# Nanobody design against a Bacteroidota antibiotic biosynthesis monooxygenase

Target sequence: MDNQNKFTIIYSFKIFDNKDIEFIQCWKELTELIYKFEGSYGSKLHKVNDNLFIAYAQWPNKDVFNQSGNNLPKTANSLRQKMRECCVEIKKEFEMNSIVIDLLSDKQYNDI

Starting nanobody, numbered sequentially along the chain: QVQLQESGGGLVQAGGSLRLSCAKSGRTDGTVMTGWFRQAPGKEREFVAAISWVTGTTNYADSVKGRFTILRDKGMNTAYLQMNSLEPEDTAVYYCAADQWSSNDPFVYSFWGQGTQVTVSS

All structures and binding outcomes here came from computation rather than experiment.

## 1. Asp105Glu

The binder's CDR3 change Asp105Glu gave higher predicted affinity, and this mutant became the template, the best design so far. Glutamate kept aspartate's salt bridge to target Lys92, but lost the hydrogen bond to Tyr11 and lay near the like-charged Glu95. Elsewhere, binder Tyr109 gained a hydrogen bond to target Arg84. These mixed effects did not clearly explain the gain.

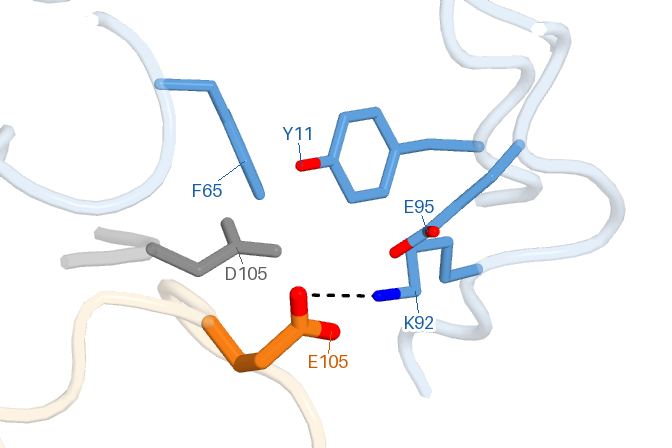
Asp105Glu, with the old side chain in gray, the new one in orange, and target Tyr11, Phe65, Lys92 and Glu95 in blue. In every panel, a dashed line is a polar contact in that particular model; the description keeps to bonds found in a majority of the models.

## 2. Thr55Tyr

With Thr55Tyr in CDR2, the mutant ranked lower than the template. Threonine had hydrogen-bonded to target Glu85, whereas tyrosine rested against Gln81. That packing apparently could not replace a short, well-placed hydroxyl.

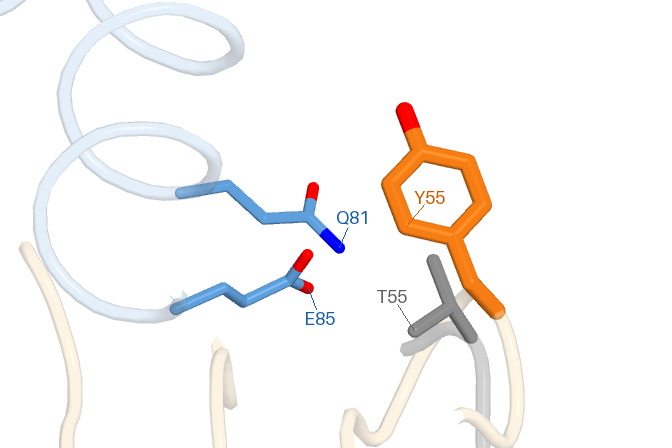
Thr55Tyr beside target Gln81 and Glu85.

## 3. Asp99Ser

Asp99Ser, in CDR3, made predicted affinity much lower. Aspartate had formed a salt bridge with target Arg84, which the shorter, neutral serine hardly reached. Losing this charge pair was the likely cause.

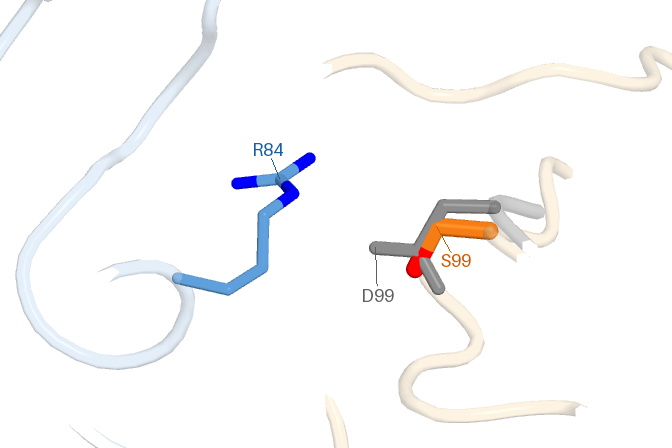
Asp99Ser and target Arg84.

## 4. Val32Lys, Asn59Arg, Val108Trp

Combining Val32Lys (CDR1), Asn59Arg (CDR2) and Val108Trp (CDR3) produced a mutant that ranked far lower. Lys32 gave up most of valine's packing on target Gln81 and Arg84. Arg59 still touched target Phe16 but brought positive charge near Lys19. The binder's pose shifted, and Trp108 lay against target Arg80 and Arg84 instead of Ile90. Repulsion and bulk were both plausible causes.

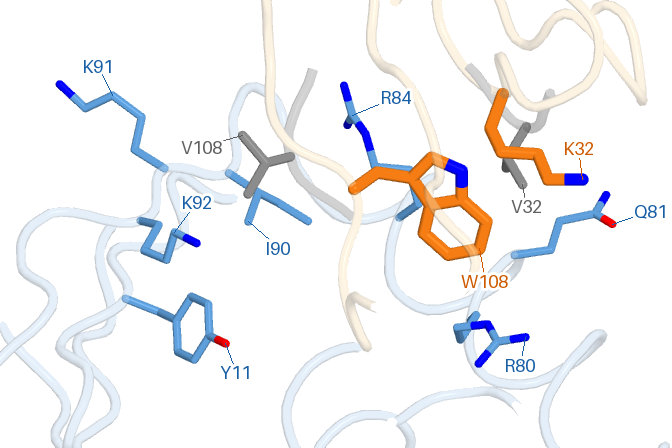
Val108Trp and Val32Lys, with target residues including Arg80, Gln81, Arg84 and Ile90.

## 5. Val54His, Thr55Glu

Predicted affinity was much lower for the CDR2 pair Val54His and Thr55Glu. Histidine lost valine's contact with target Gln81. Glutamate replaced the hydrogen-bond donor to target Glu85 with a like charge that scarcely touched it. Either loss could have mattered.

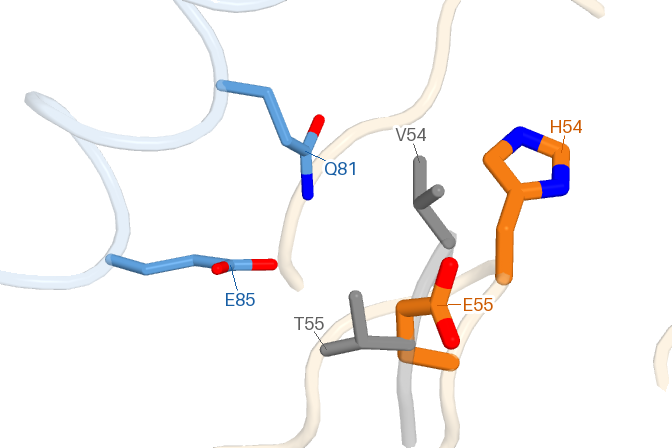
Val54His and Thr55Glu near target Gln81 and Glu85.

## 6. Phe107Asp, Val108Asp

The CDR3 mutant carrying Phe107Asp and Val108Asp ranked far lower, and could not be placed reliably on the target. Binder Phe107 had nestled among target Leu30, Arg80, Met83 and Ile90, with binder Val108 also against Ile90. Carboxylates probably suited this largely nonpolar surface poorly, since burying them means stripping away water.

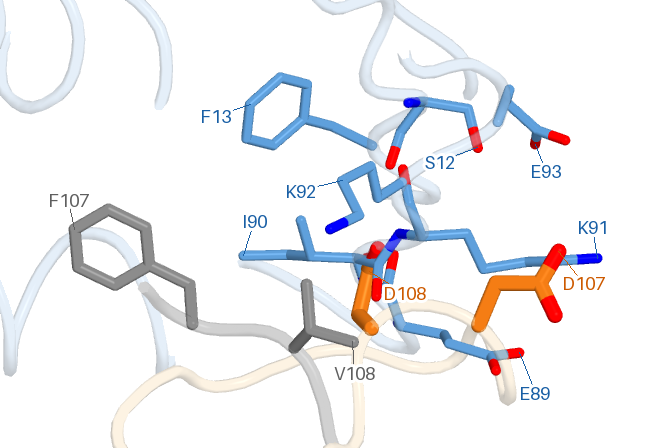
Phe107Asp and Val108Asp laid onto the template's pose, near target Phe13, Glu89, Ile90 and Lys91.

## 7. Phe107Asp

Phe107Asp alone also gave much lower predicted affinity. Again no trustworthy pose emerged, so replacing this one ring with a charge was enough to disrupt the modelled complex. Binder position 107 appeared to be a hydrophobic anchor.

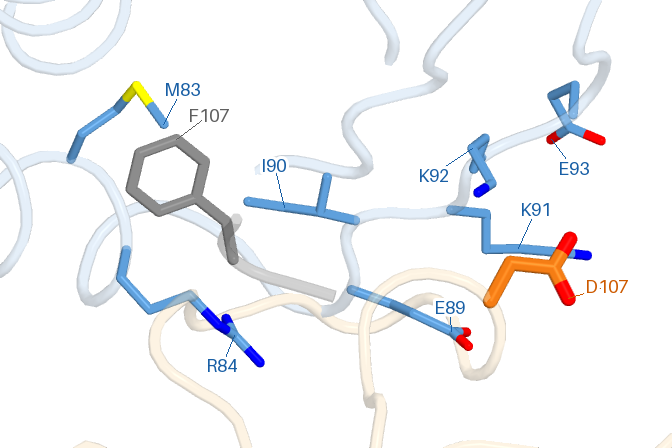
Phe107Asp laid onto the template's pose, near target Met83, Arg84 and Ile90.

## 8. Pro106Leu, Phe107Tyr, Tyr109Asp

Three CDR3 changes, Pro106Leu, Phe107Tyr and Tyr109Asp, together ranked higher and were carried into the new template. The pose shifted. Where proline had only grazed target Tyr11, leucine packed against Ile34, Trp59, Phe65 and Gly69. Binder Tyr107 sat among target Tyr11, Phe13, Leu30 and Met83, and hydrogen-bonded to Trp27. Binder Asp109 lost tyrosine's hold on target Arg84 and found no lasting partner. Fuller occupation of the pocket may have outweighed that loss, though no change was isolated.

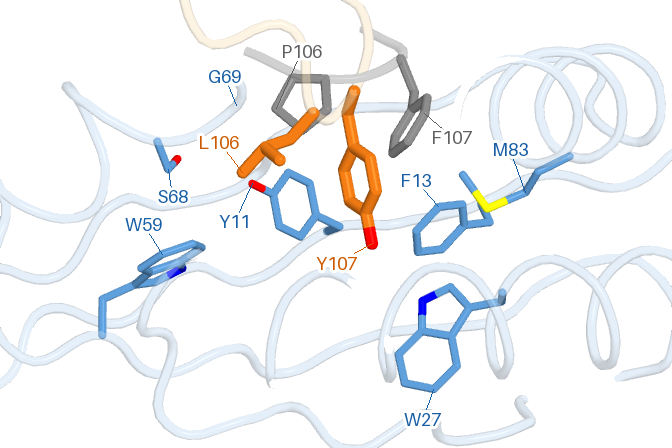
Phe107Tyr and Pro106Leu among target residues including Tyr11, Phe13, Trp27, Trp59 and Met83.

## 9. Ser52Tyr, Asn104Gln, Glu105Asp

Ser52Tyr in CDR2, with Asn104Gln and Glu105Asp in CDR3, led to lower predicted affinity. Tyr52 traded serine's hydrogen bonds with target Gln81 and Glu85 for bonds to the backbone of Arg84 and Cys87. Gln104 lost asparagine's bonds to target Phe65 and Ser68. Asp105 engaged target Tyr11 and Lys92, but apparently could not offset the disturbance around the two larger side chains.

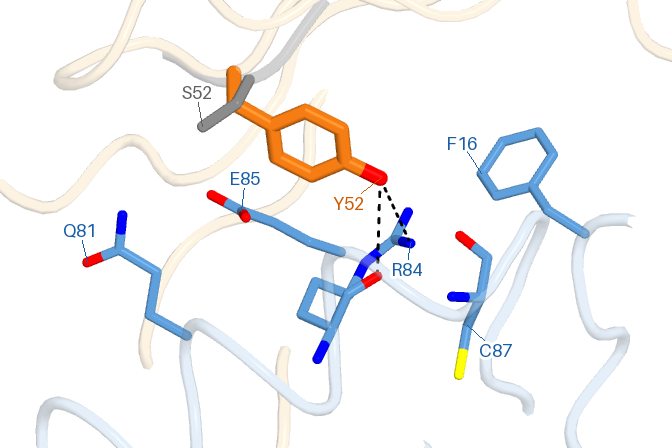
Ser52Tyr with target Gln81, Arg84, Glu85 and Cys87.

## 10. Trp101Phe

Trp101Phe in CDR3 left predicted affinity about the same, and the template was retained. Both rings lay against target Arg80 and Gln81, suggesting that the smaller aromatic face sufficed. Elsewhere, gains in packing may have balanced lost hydrogen bonds.

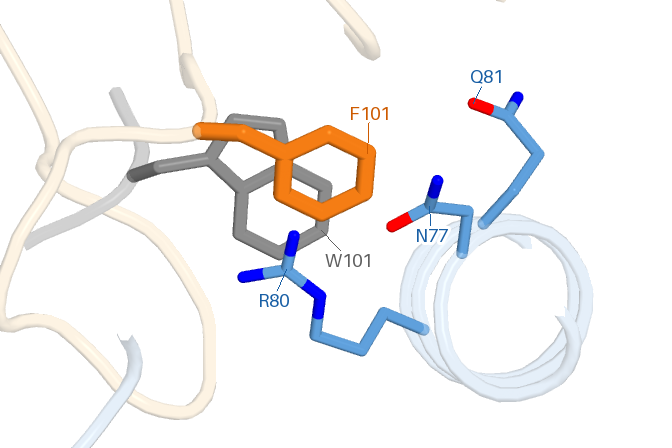
Trp101Phe beside target Asn77, Arg80 and Gln81.

## 11. Asp99Phe, Asn104Lys, Leu106Asp

A mutant with Asp99Phe, Asn104Lys and Leu106Asp, all in CDR3, ranked lower. Phe99 touched target Arg84 but could not form the salt bridge, and Lys104 lost the hydrogen bonds to target Phe65 and Ser68. Asp106 put a charge in leucine's nonpolar site, keeping only target Ile34 as a packing partner. Any of these could have contributed.

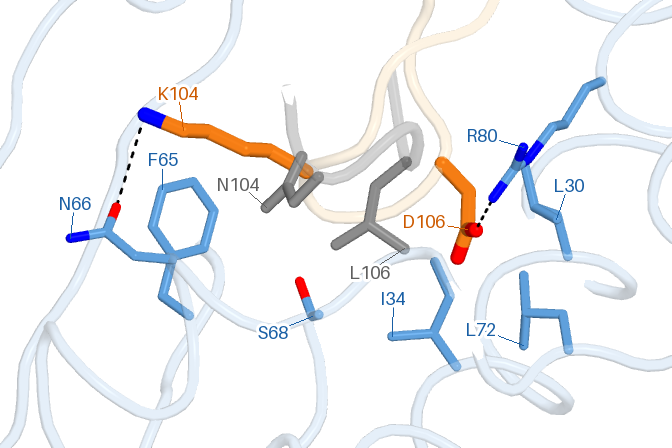
Leu106Asp and Asn104Lys, with target residues including Ile34, Phe65, Asn66 and Ser68.

## 12. Glu105Asp, Leu106Pro

Glu105Asp and Leu106Pro, both returns to starting residues, gave higher predicted affinity and a new template. Binder Glu105 had offered a backbone hydrogen bond to target Arg80, whereas Asp105 bonded to Tyr11, paired with Lys92 and packed on Phe65. Binder Pro106 now met target Ile34, Trp59 and Ser68. The loop also gained backbone hydrogen bonds from binder Ser103 to target Asn70, and from binder Asn104 and Asp105 to target Ser68. With Tyr107 and Asp109 present, the original pair seemingly fitted better than before.

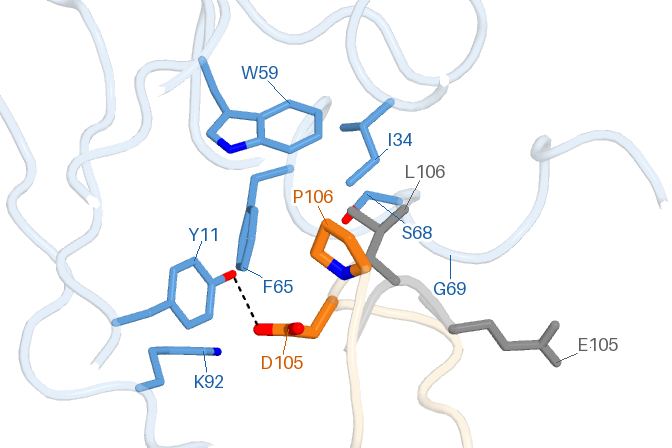
Leu106Pro and Glu105Asp among target residues including Tyr11, Ile34, Trp59, Ser68 and Lys92.

## 13. Ser52Arg

The CDR2 mutant Ser52Arg ranked lower. Arginine formed a salt bridge with target Glu85 but lost serine's hydrogen bond to Gln81. Binder Val54 and Thr55 also let go of target Gln81 and Glu85, respectively. The long side chain probably displaced its neighbours, costing more than the charge pair returned.

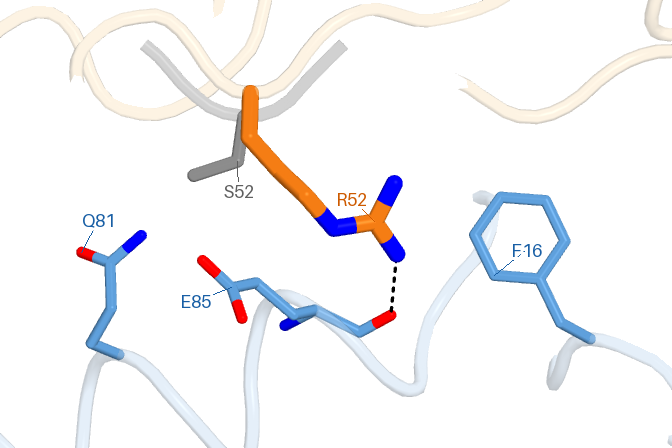
Ser52Arg with target Phe16, Gln81 and Glu85.

## 14. Tyr107Thr

Predicted affinity was lower after the CDR3 change Tyr107Thr. Tyrosine had contacted target Tyr11, Phe13, Leu30, Met83 and Ile90, of which threonine reached only Tyr11. The loop's backbone bonds to target Ser68 and Asn70 vanished too, suggesting that the ring both filled the pocket and positioned the loop.

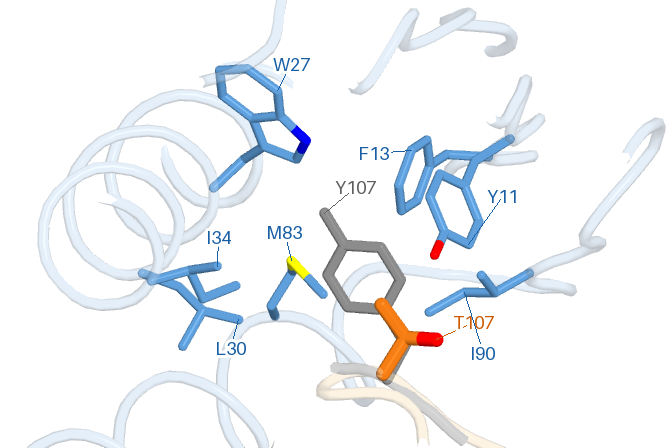
Tyr107Thr among target Tyr11, Phe13, Leu30, Met83 and Ile90.

## 15. Ser102Phe, Tyr107Phe

Ser102Phe and Tyr107Phe in CDR3 together ranked lower. Serine had only brushed target Gly69, and Phe102 found no stable contact. Phe107 still filled the pocket, adding target Trp27 and Ile34 while losing Ile90. Binder Ser103 lost its backbone bond to target Asn70, so the cost may have lain in the loop's arrangement.

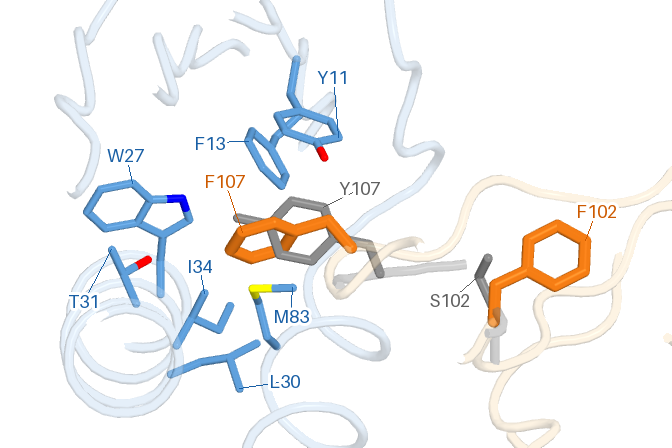
Tyr107Phe and Ser102Phe, with target residues including Tyr11, Phe13, Trp27, Ile34 and Met83.

## 16. Asn59Phe, Ser102Gly, Tyr107Phe

Asn59Phe in CDR2, joined by Ser102Gly and Tyr107Phe, yielded lower predicted affinity. Phe59 touched target Phe16 as asparagine had, Gly102 made no lasting contact, and Phe107 packed as in the previous mutant. Backbone bonds from binder Ser103 and Asn104 to target Asn70 and Ser68 were lost, perhaps because glycine loosened the loop or the ring sat differently.

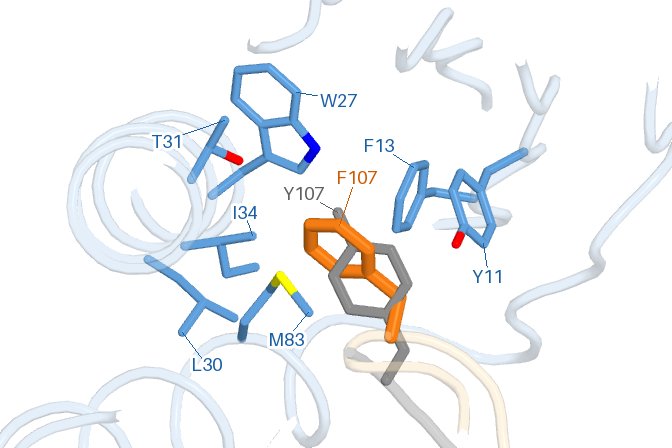
Tyr107Phe with target Tyr11, Phe13, Trp27, Leu30, Ile34 and Met83.

## 17. Val54Leu, Asn104Tyr, Tyr107Phe

With Val54Leu, Asn104Tyr and Tyr107Phe, the mutant ranked lower. Leu54 in CDR2 kept little of valine's contact with target Gln81. In CDR3, Tyr104 lost asparagine's packing on target Asn66 and its backbone bond to Ser68, while Phe107 kept the pocket contacts except Ile90. Each return to Phe107 had ranked lower, which hinted at a preference for tyrosine, but other changes always accompanied it.

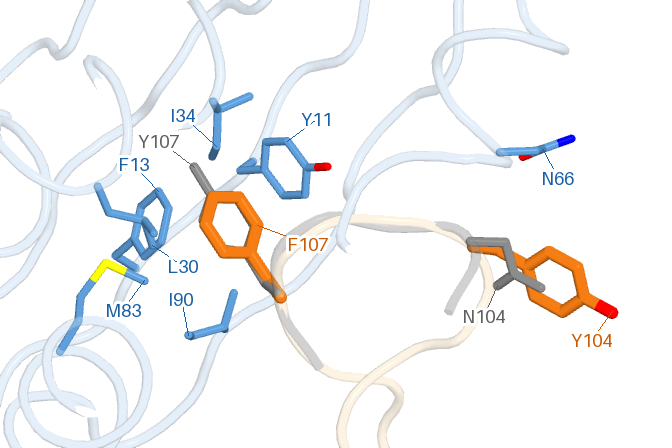
Tyr107Phe and Asn104Tyr, with target residues including Tyr11, Phe13, Asn66, Met83 and Ile90.

## 18. Ser52Lys

For Ser52Lys in CDR2, predicted affinity was lower. Lysine lay against target Glu85 without serine's hydrogen bonds to it or to Gln81. As with arginine, binder Val54 and Thr55 lost their contacts, again suggesting too little room for a long side chain.

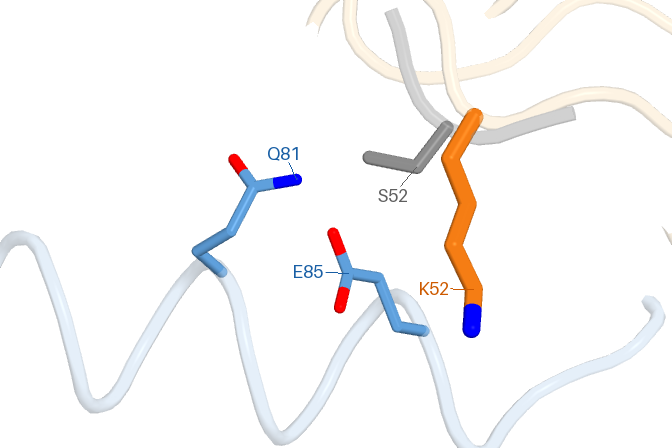
Ser52Lys beside target Gln81 and Glu85.

## The final design and the target's preferences

Mutant 12 was the best overall, with a confidently modelled interface and much higher predicted affinity than the start. After the two reversions, it differed from the starting nanobody only by Phe107Tyr and Tyr109Asp.

Final sequence: QVQLQESGGGLVQAGGSLRLSCAKSGRTDGTVMTGWFRQAPGKEREFVAAISWVTGTTNYADSVKGRFTILRDKGMNTAYLQMNSLEPEDTAVYYCAADQWSSNDPYVDSFWGQGTQVTVSS

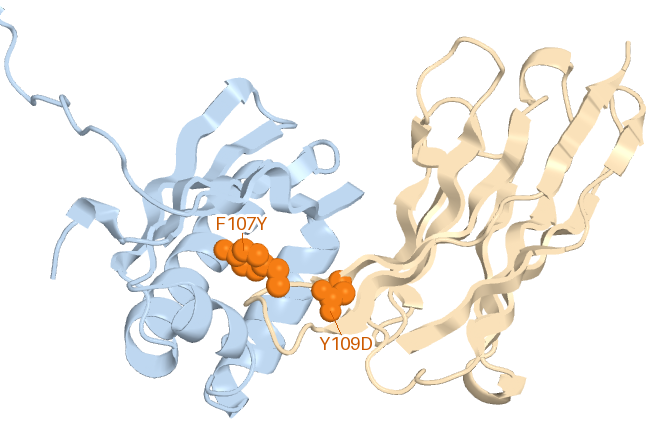
The final complex, with the target in pale blue, the binder in pale orange and side chains differing from the start as orange spheres.

The predictions favored an aromatic anchor at binder position 107, probably best as tyrosine, in the pocket of target Tyr11, Phe13, Leu30, Met83 and Ile90. Beside it, they favored a nonpolar residue at 106 against target Ile34 and Trp59, and a loop, including binder Asn104, that offered backbone bonds to target Ser68 and Asn70. Acidic residues suited binder positions 99 and 105, opposite target Arg84 and Lys92, although the best length at 105 depended on context.

Along target Gln81 and Glu85, the predictions favored compact binder residues: Ser52 and Thr55 for hydrogen bonding, with Val54 between them. Either tryptophan or phenylalanine served at binder position 101. They argued against losing the charge at 99, placing a small or acidic residue at 107, or adding bulk at 52 or 55, even when it brought a new salt bridge.